# Editing a minibinder against a Pseudomonas DUF2511 domain-containing protein

A single tyrosine sits where a loop runs into a helix at this site on a DUF2511 domain-containing protein from Pseudomonas, among charged, polar and aliphatic neighbours.

Target sequence: MLKEMVGTGLLLAAFALVGCSGQDEGKEVSAKDFGDDWPFTVSSVQLFCEPNPPKAFMKAPDGSFYALNASAKRFAQQRGWLEVKRVLKPSRWIEGVPADYLTISQQAIELCPQS

Starting minibinder, 67 residues: QRERFRREYLRFKRYMRRRIEKELANGEDREAVVDRIEQLRDLFVDFFARYQKPGEAEKQFERFESQ

Folding the sequences together gives this model.
């Protein structure tokens, strides 16, 4: 009887919590912090930077990664990073031009060491 | 540093707006103009990160444009 009382359920719950929080260590940014200036069709992303050269990229909630600057786009095929245009709102700035994400790309770049 | 970024970014936005208006007025294909603008937007972040000197990104855009 005591062998069949399994406390492993708590361990499974702890494992699930680690799985939810620990996969990627990017900087979280969200629509709440940016208000009307939020450029993406998703409500939050995690920002990353890969150095040498600085490559800004982000993770969307569905787990997809997107390149955020020209250097990242040059490496996108090797890294599996998608075109950010897929998740950009229309611009309120100029018709036909996607929303401007440069401030967010710069925040990602700031995660890299400065040279 | 963030204040410098905001100043250069505002200057870049004015430059891009004027360029878009000029190219469309000259009869350039809208899709081609949009693609070029998106490339320049992505390059702005690269130039600003790499060169971090006031006005250097603008110099690189002018060289790019003259090619």
């Amino acid at each position: 009887m005591l062998k069949e009382m399994v406390g492993t359920g708590l361990l499974l719950a702890a494992f699930a919590l680690v799985g939810c929080s620990g996969q990627d260590e990017g900087k979280e940014v969200s629509a709440k912090d940016f208000g009307d200036d939020w450029p993406f069709t998703v409500s939050s992303v995690q920002l990353f930077c890969e150095p040498n050269p600085p490559k800004a990229f982000m993770k969307a909630p569905d787990g997809s990664f997107y390149a955020l600057n020209a250097s990242a786009k040059r490496f996108a095929q090797q890294r599996g990073w998608l075109e950010v245009k897929r998740v950009l709102k229309p611009s309120r700035w100029i018709e036909g031009v996607p929303a401007d994400y440069l401030t967010i790309s710069q925040q990602a770049i700031e995660l890299c060491p400065q040279s | 540093q963030r204040e410098r970024f905001r100043r250069e970014y505002l200057r870049f936005k004015r430059y891009m707006r004027r360029r878009i208006e000029k190219e469309l007025a000259n009869g350039e294909d809208r899709e081609a103009v949009v693609d070029r603008i998106e490339q320049l937007r992505d390059l702005f972040v690269d130039f600003f990160a790499r060169y971090q000197k006031p006005g250097e990104a603008e110099k690189q855009f002018e060289r790019f444009e003259s090619q």

Every structure and binding outcome here was computed, and none was measured. Each variant was compared with the reference, meaning the best design up to that point. The first reference was the starting design, which could not be placed confidently on the target.

## Q52K

Q52K was predicted to strengthen binding and became the reference. The binder now had a credible pose, with K52, in a loop, just brushing target Q114. So light a contact does not explain the gain.

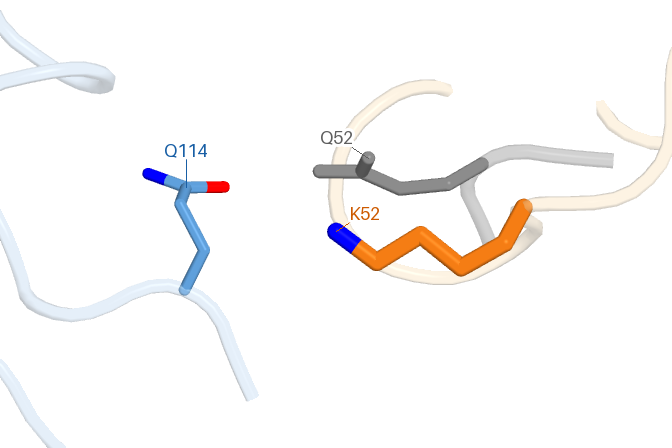
Q52K near target Q114, with the old side chain in gray, the new one in orange and the target in blue. Here and below, any dashes link polar atoms that lie close in one sampled model; a bond that most other predictions lack is treated as absent in the text.

## V34L

V34L was predicted to weaken binding and was dropped. The valine, in binder helix 2, had rested against target loop residues G96 and V97; with leucine, no reliable pose emerged. The longer side chain may fit poorly so close to that loop.

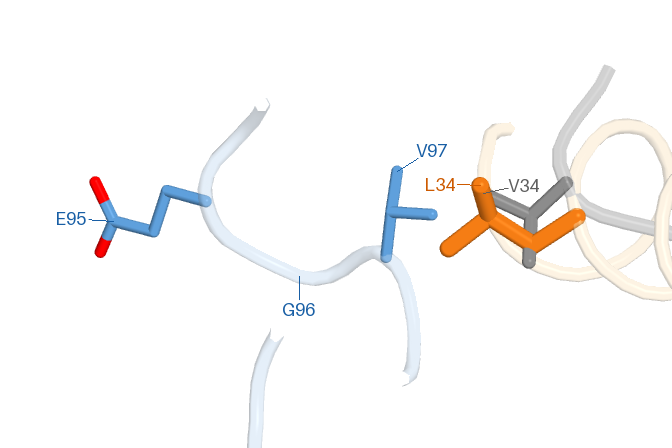
V34L beside target E95, G96 and V97.

## Y9W/E21M

Predicted to be strongly deleterious, Y9W/E21M was discarded. In binder helix 1, Y9 had hydrogen-bonded to target D100 and lain against D100 and L102, while E21 had no lasting contact. The variant's placement became uncertain. Losing the tyrosine hydroxyl may have mattered, but neither edit was isolated.

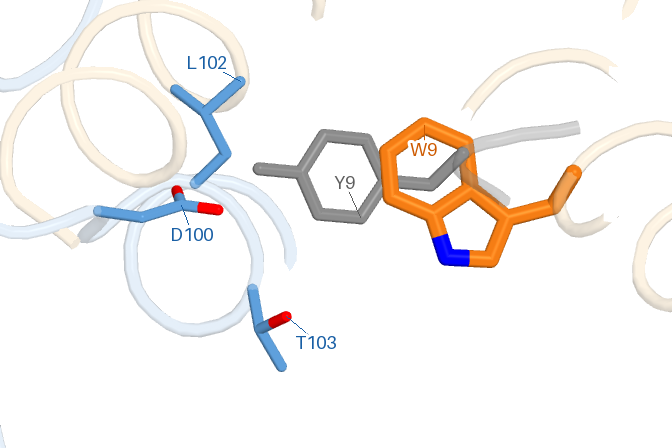
Y9W laid onto the earlier pose, with target D100, L102 and T103.

## E38D/L43N/A49G

E38D/L43N/A49G, all in helix 2, was predicted to be beneficial and was carried forward. The shorter D38 gave up a salt bridge to target K85, N43 only grazed target A70 where leucine had packed, and G49 lightly met target P54 and I109.

The pose also shifted. Binder F12 and M16 settled on target L102 and binder Y9 on target Q106, while packing on target D100, W93 and G96 was lost. This repositioning may have outweighed the local losses.

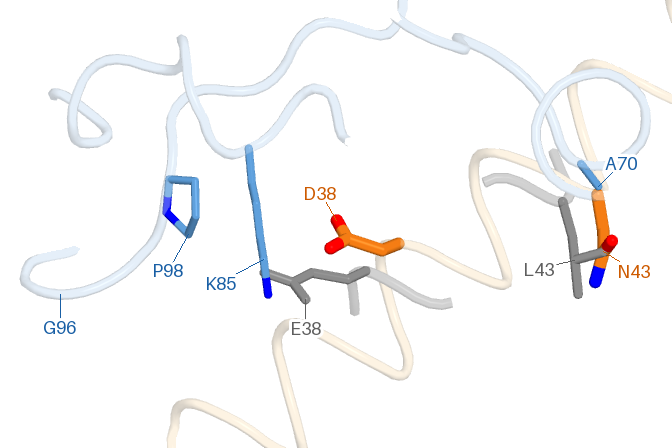
E38D and L43N with target A70, K85, G96 and P98.

## E21N/L24I/N43Q

E21N/L24I/N43Q was predicted to weaken binding, so the reference stood. Before and after, binder position 21 skimmed target I94, position 24 skimmed I94 and V97, and position 43 skimmed A70. These contacts offer no explanation.

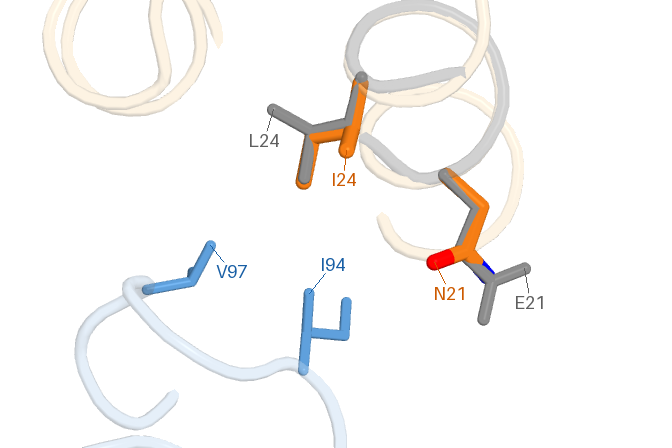
L24I and E21N near target I94 and V97.

## K52A

K52A was predicted to weaken binding sharply and was rejected. K52 had by now packed against target Q114, and cutting it to a methyl group left no dependable pose. Since glutamine had also fared worse, lysine's reach, charge or both probably mattered.

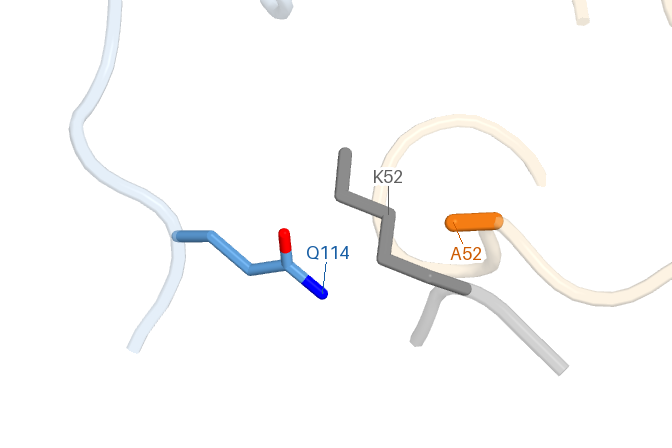
K52A beside target Q114.

## R41K/D42N/V45R

The helix 2 edits R41K/D42N/V45R were predicted to be highly deleterious and were not kept. Binder R41 and D42 had formed salt bridges with target D100 and K73, respectively, and both had hydrogen-bonded to the site's tyrosine, Y101. Binder V45 had nestled against target N69, S105 and I109. Neutralizing D42 or crowding arginine into the valine's space could each explain why the pose became uncertain.

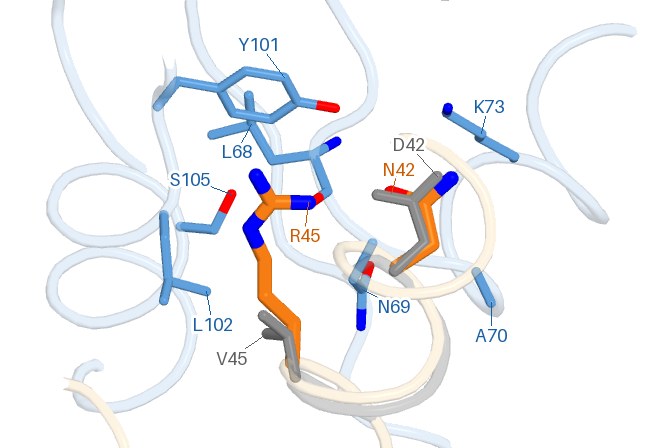
D42N and V45R laid onto the earlier pose, with target residues including N69, A70, K73, Y101 and S105.

## F5S/D46W/K52L

A large predicted weakening ruled out F5S/D46W/K52L, which could not be placed reliably. Binder D46 had hydrogen-bonded to target N69, S71 and the backbone of A70 and S71, and paired with R74. Tryptophan cannot reproduce that carboxylate network. However, binder F5 had packed on target E110 and binder K52 on target Q114, so the blame may be shared.

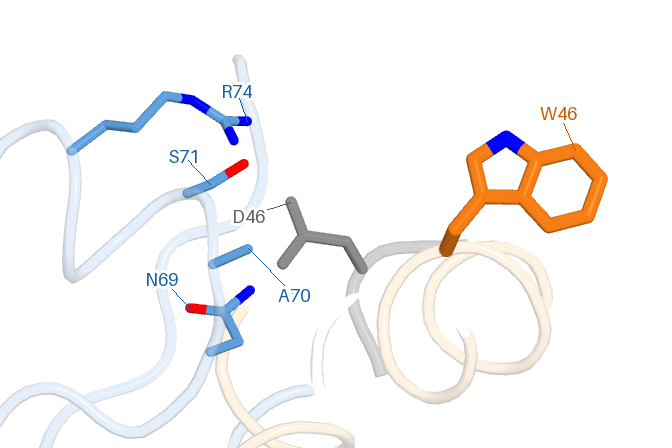
D46W laid onto the earlier pose, with target N69, A70, S71 and R74.

## F5R/Y9W

F5R/Y9W was predicted to strengthen binding and became the reference. R5 lost the phenylalanine's contact with target E110, while W9 covered target L102 and Q106 as tyrosine had. Binder K13 gained packing on L102, and binder F48 on E110.

Y9W had earlier been part of a losing variant, but with another partner edit and before the pose shifted. By now Y9 had no hydrogen bond to target D100 to lose, which may explain the difference.

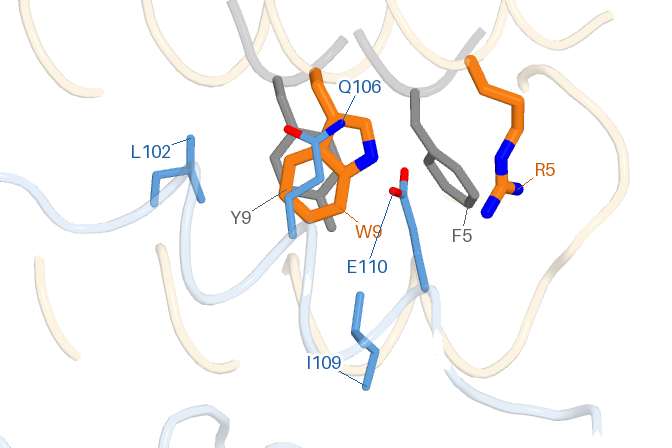
Y9W and F5R with target L102, Q106, I109 and E110.

## W9Y/K13R/K59R

W9Y/K13R/K59R was predicted to weaken binding greatly and was set aside. Y9 and R13 kept their predecessors' target partners, position 59 in helix 3 stayed out of steady contact, and binder F48 left target E110. The smaller ring may bury less surface, though the contacts hardly explain so large a drop.

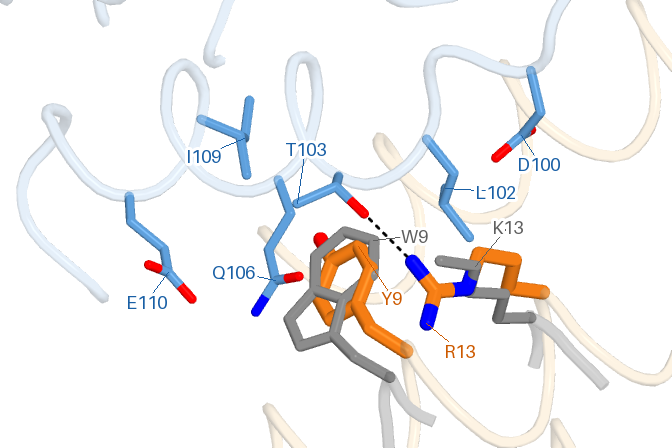
W9Y and K13R with target residues including L102, Q106 and E110.

## F12V/V34I/K52Y

F12V/V34I/K52Y was predicted to be strongly deleterious, leaving the reference unchanged. V12 still met target L102, and I34 target V97 and P98, but Y52 lost the lysine's faint contacts with target I109, C112 and P113. Binder F48 again left target E110. New packing on target D100 and I94 evidently did not compensate.

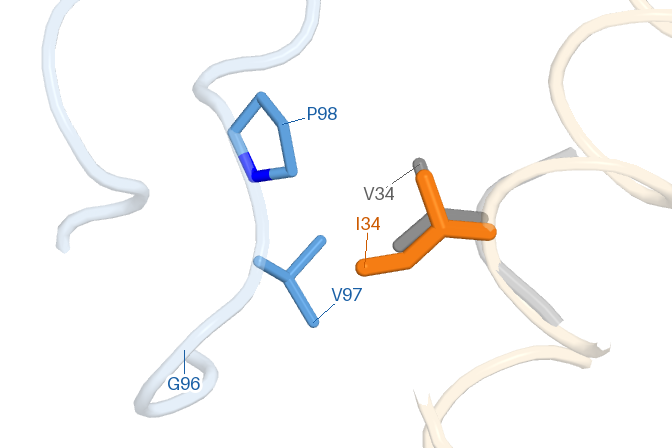
V34I against target G96, V97 and P98.

## W9I/F12L/L24I

Binding was predicted to weaken with W9I/F12L/L24I, which was dropped. Positions 9 and 12 kept their partners, I24 loosened on target I94, and binder F48 lost target E110. Gains included a salt bridge from binder R5 to E110, but aliphatic side chains may cover target L102 less well than aromatic rings.

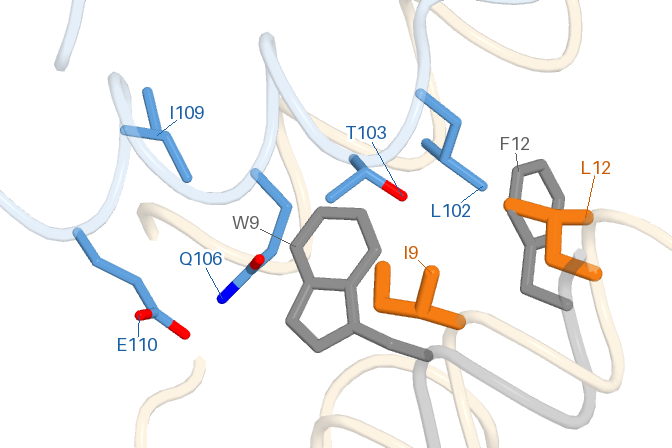
W9I and F12L with target L102, T103, Q106, I109 and E110.

## K13I/D42Y/D46N

K13I/D42Y/D46N was predicted to be severely deleterious and was discarded. No trustworthy pose remained. Binder K13 had leaned on target L102, while D42 and D46 had paired with target K73 and R74. Removing both negative charges opposite this basic patch is the likeliest cause, although no edit was tested alone.

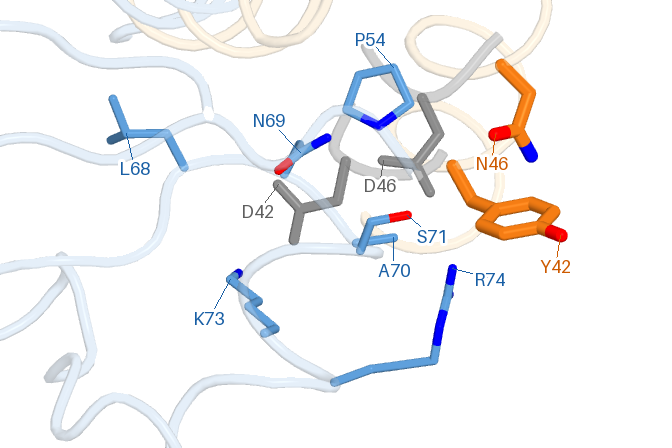
D42Y and D46N laid onto the earlier pose, with target residues including N69, S71, K73 and R74.

## E21M/K22E/Q39R

Predicted to be beneficial, E21M/K22E/Q39R became the reference. M21 packed against target I94, which glutamate had only brushed; positions 22 and 39 made no steady contact. Binder R30 gained packing on target E95, although binder R50 approached the like-charged target R74. Methionine plausibly suits the nonpolar isoleucine, but the charge edits may also have contributed.

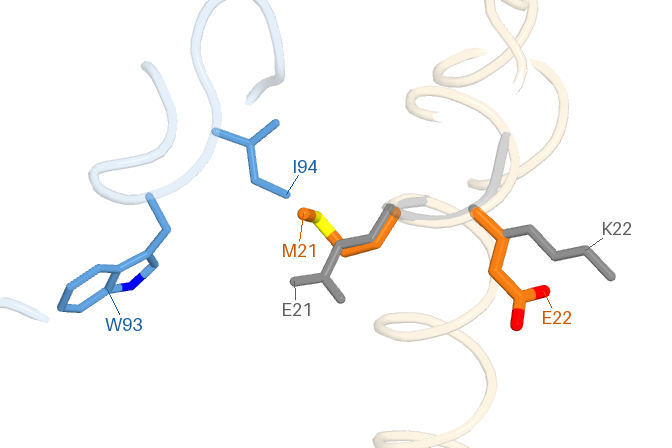
E21M and K22E with target W93 and I94.

## V45A/K59A

V45A/K59A was predicted to weaken binding greatly and was rejected. A45 scarcely reached target N69, S105 and I109, where valine had fitted closely. Because position 59 had no steady contact either way, the lost valine methyl groups are the more probable cause.

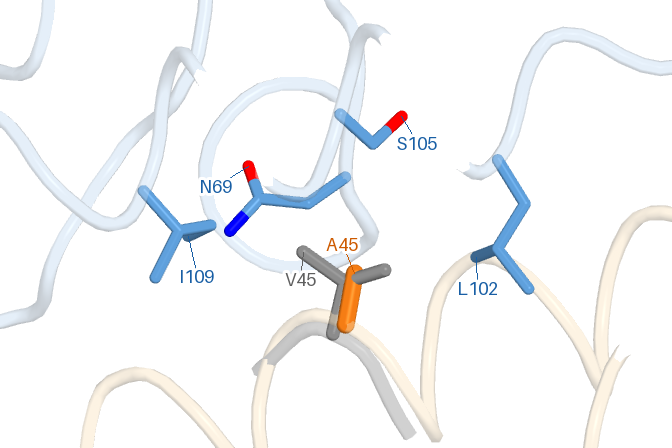
V45A with target N69, L102, S105 and I109.

## V34A/R41Y/R50K

V34A/R41Y/R50K was predicted to be highly deleterious, so the reference stayed. A34 nearly lost target V97 and P98, Y41 hydrogen-bonded to target D100 instead of Y101, and K50 remained near the like-charged target R74. New salt bridges to target K85 and K73 apparently could not offset the losses.

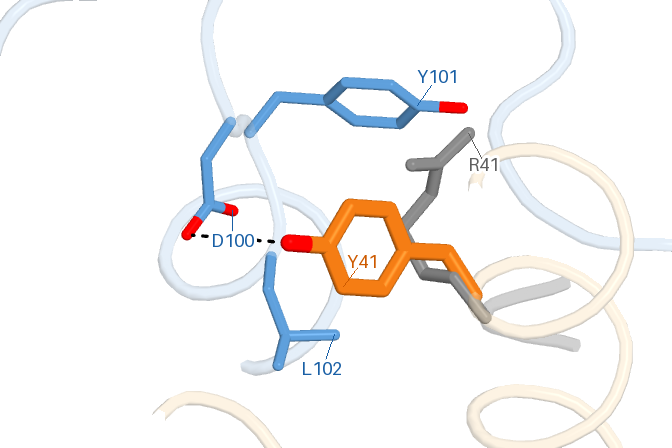
R41Y beside target D100, Y101 and L102.

## F48M

F48M was predicted to strengthen binding and was kept. This helix 2 position traded packing on target E110 for a glancing contact with Q114, while binder W9 gained a hydrogen bond to E110 and binder R30 stopped packing on target E95. Removing the phenyl ring may have let the glutamate reach the indole NH.

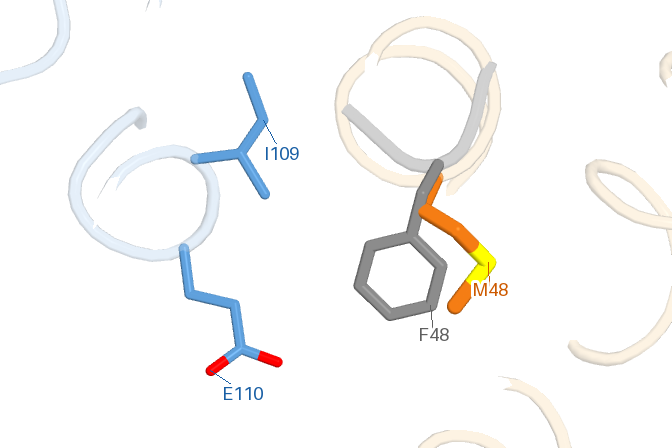
F48M near target I109 and E110.

## What this target wants from a binder

The F48M variant was the best overall, with a confident modelled interface and far stronger predicted binding than the start. It carried F5R/Y9W/E21M/K22E/E38D/Q39R/L43N/F48M/A49G/Q52K.

Final sequence: QRERRRREWLRFKRYMRRRIMEELANGEDREAVVDRIDRLRDNFVDFMGRYKKPGEAEKQFERFESQ

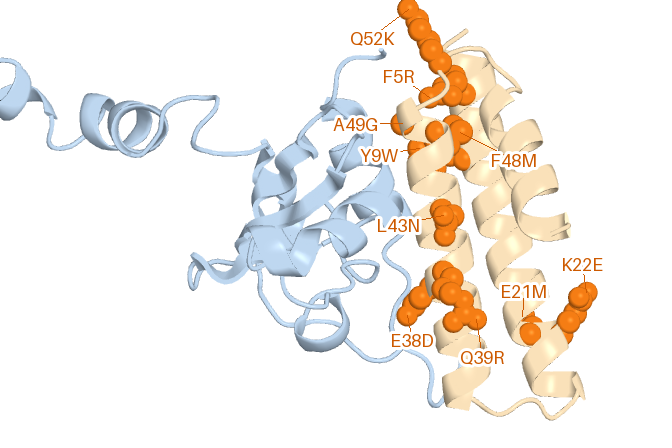
The final complex, with the target in pale blue, the binder in pale orange and side chains that differ from the start as orange spheres.

On binder helix 2, the predictions favor aspartates at 42 and 46 facing target K73 and R74, and arginine at 41 hydrogen-bonding to target Y101. Compact valines suit position 34, against target V97 and P98, and position 45, against target N69, S105 and I109.

On helix 1, they favor aromatic W9 and F12 over target L102, with W9 also bonding to target E110, and nonpolar I20 and M21 against target I94. Single edits support lysine at binder position 52, methionine over phenylalanine at 48 and valine over leucine at 34; the other preferences rest on grouped edits and modelled contacts.

The predictions argue against neutralizing the two aspartates, resizing either valine, shrinking the helix 1 aromatics or replacing K52.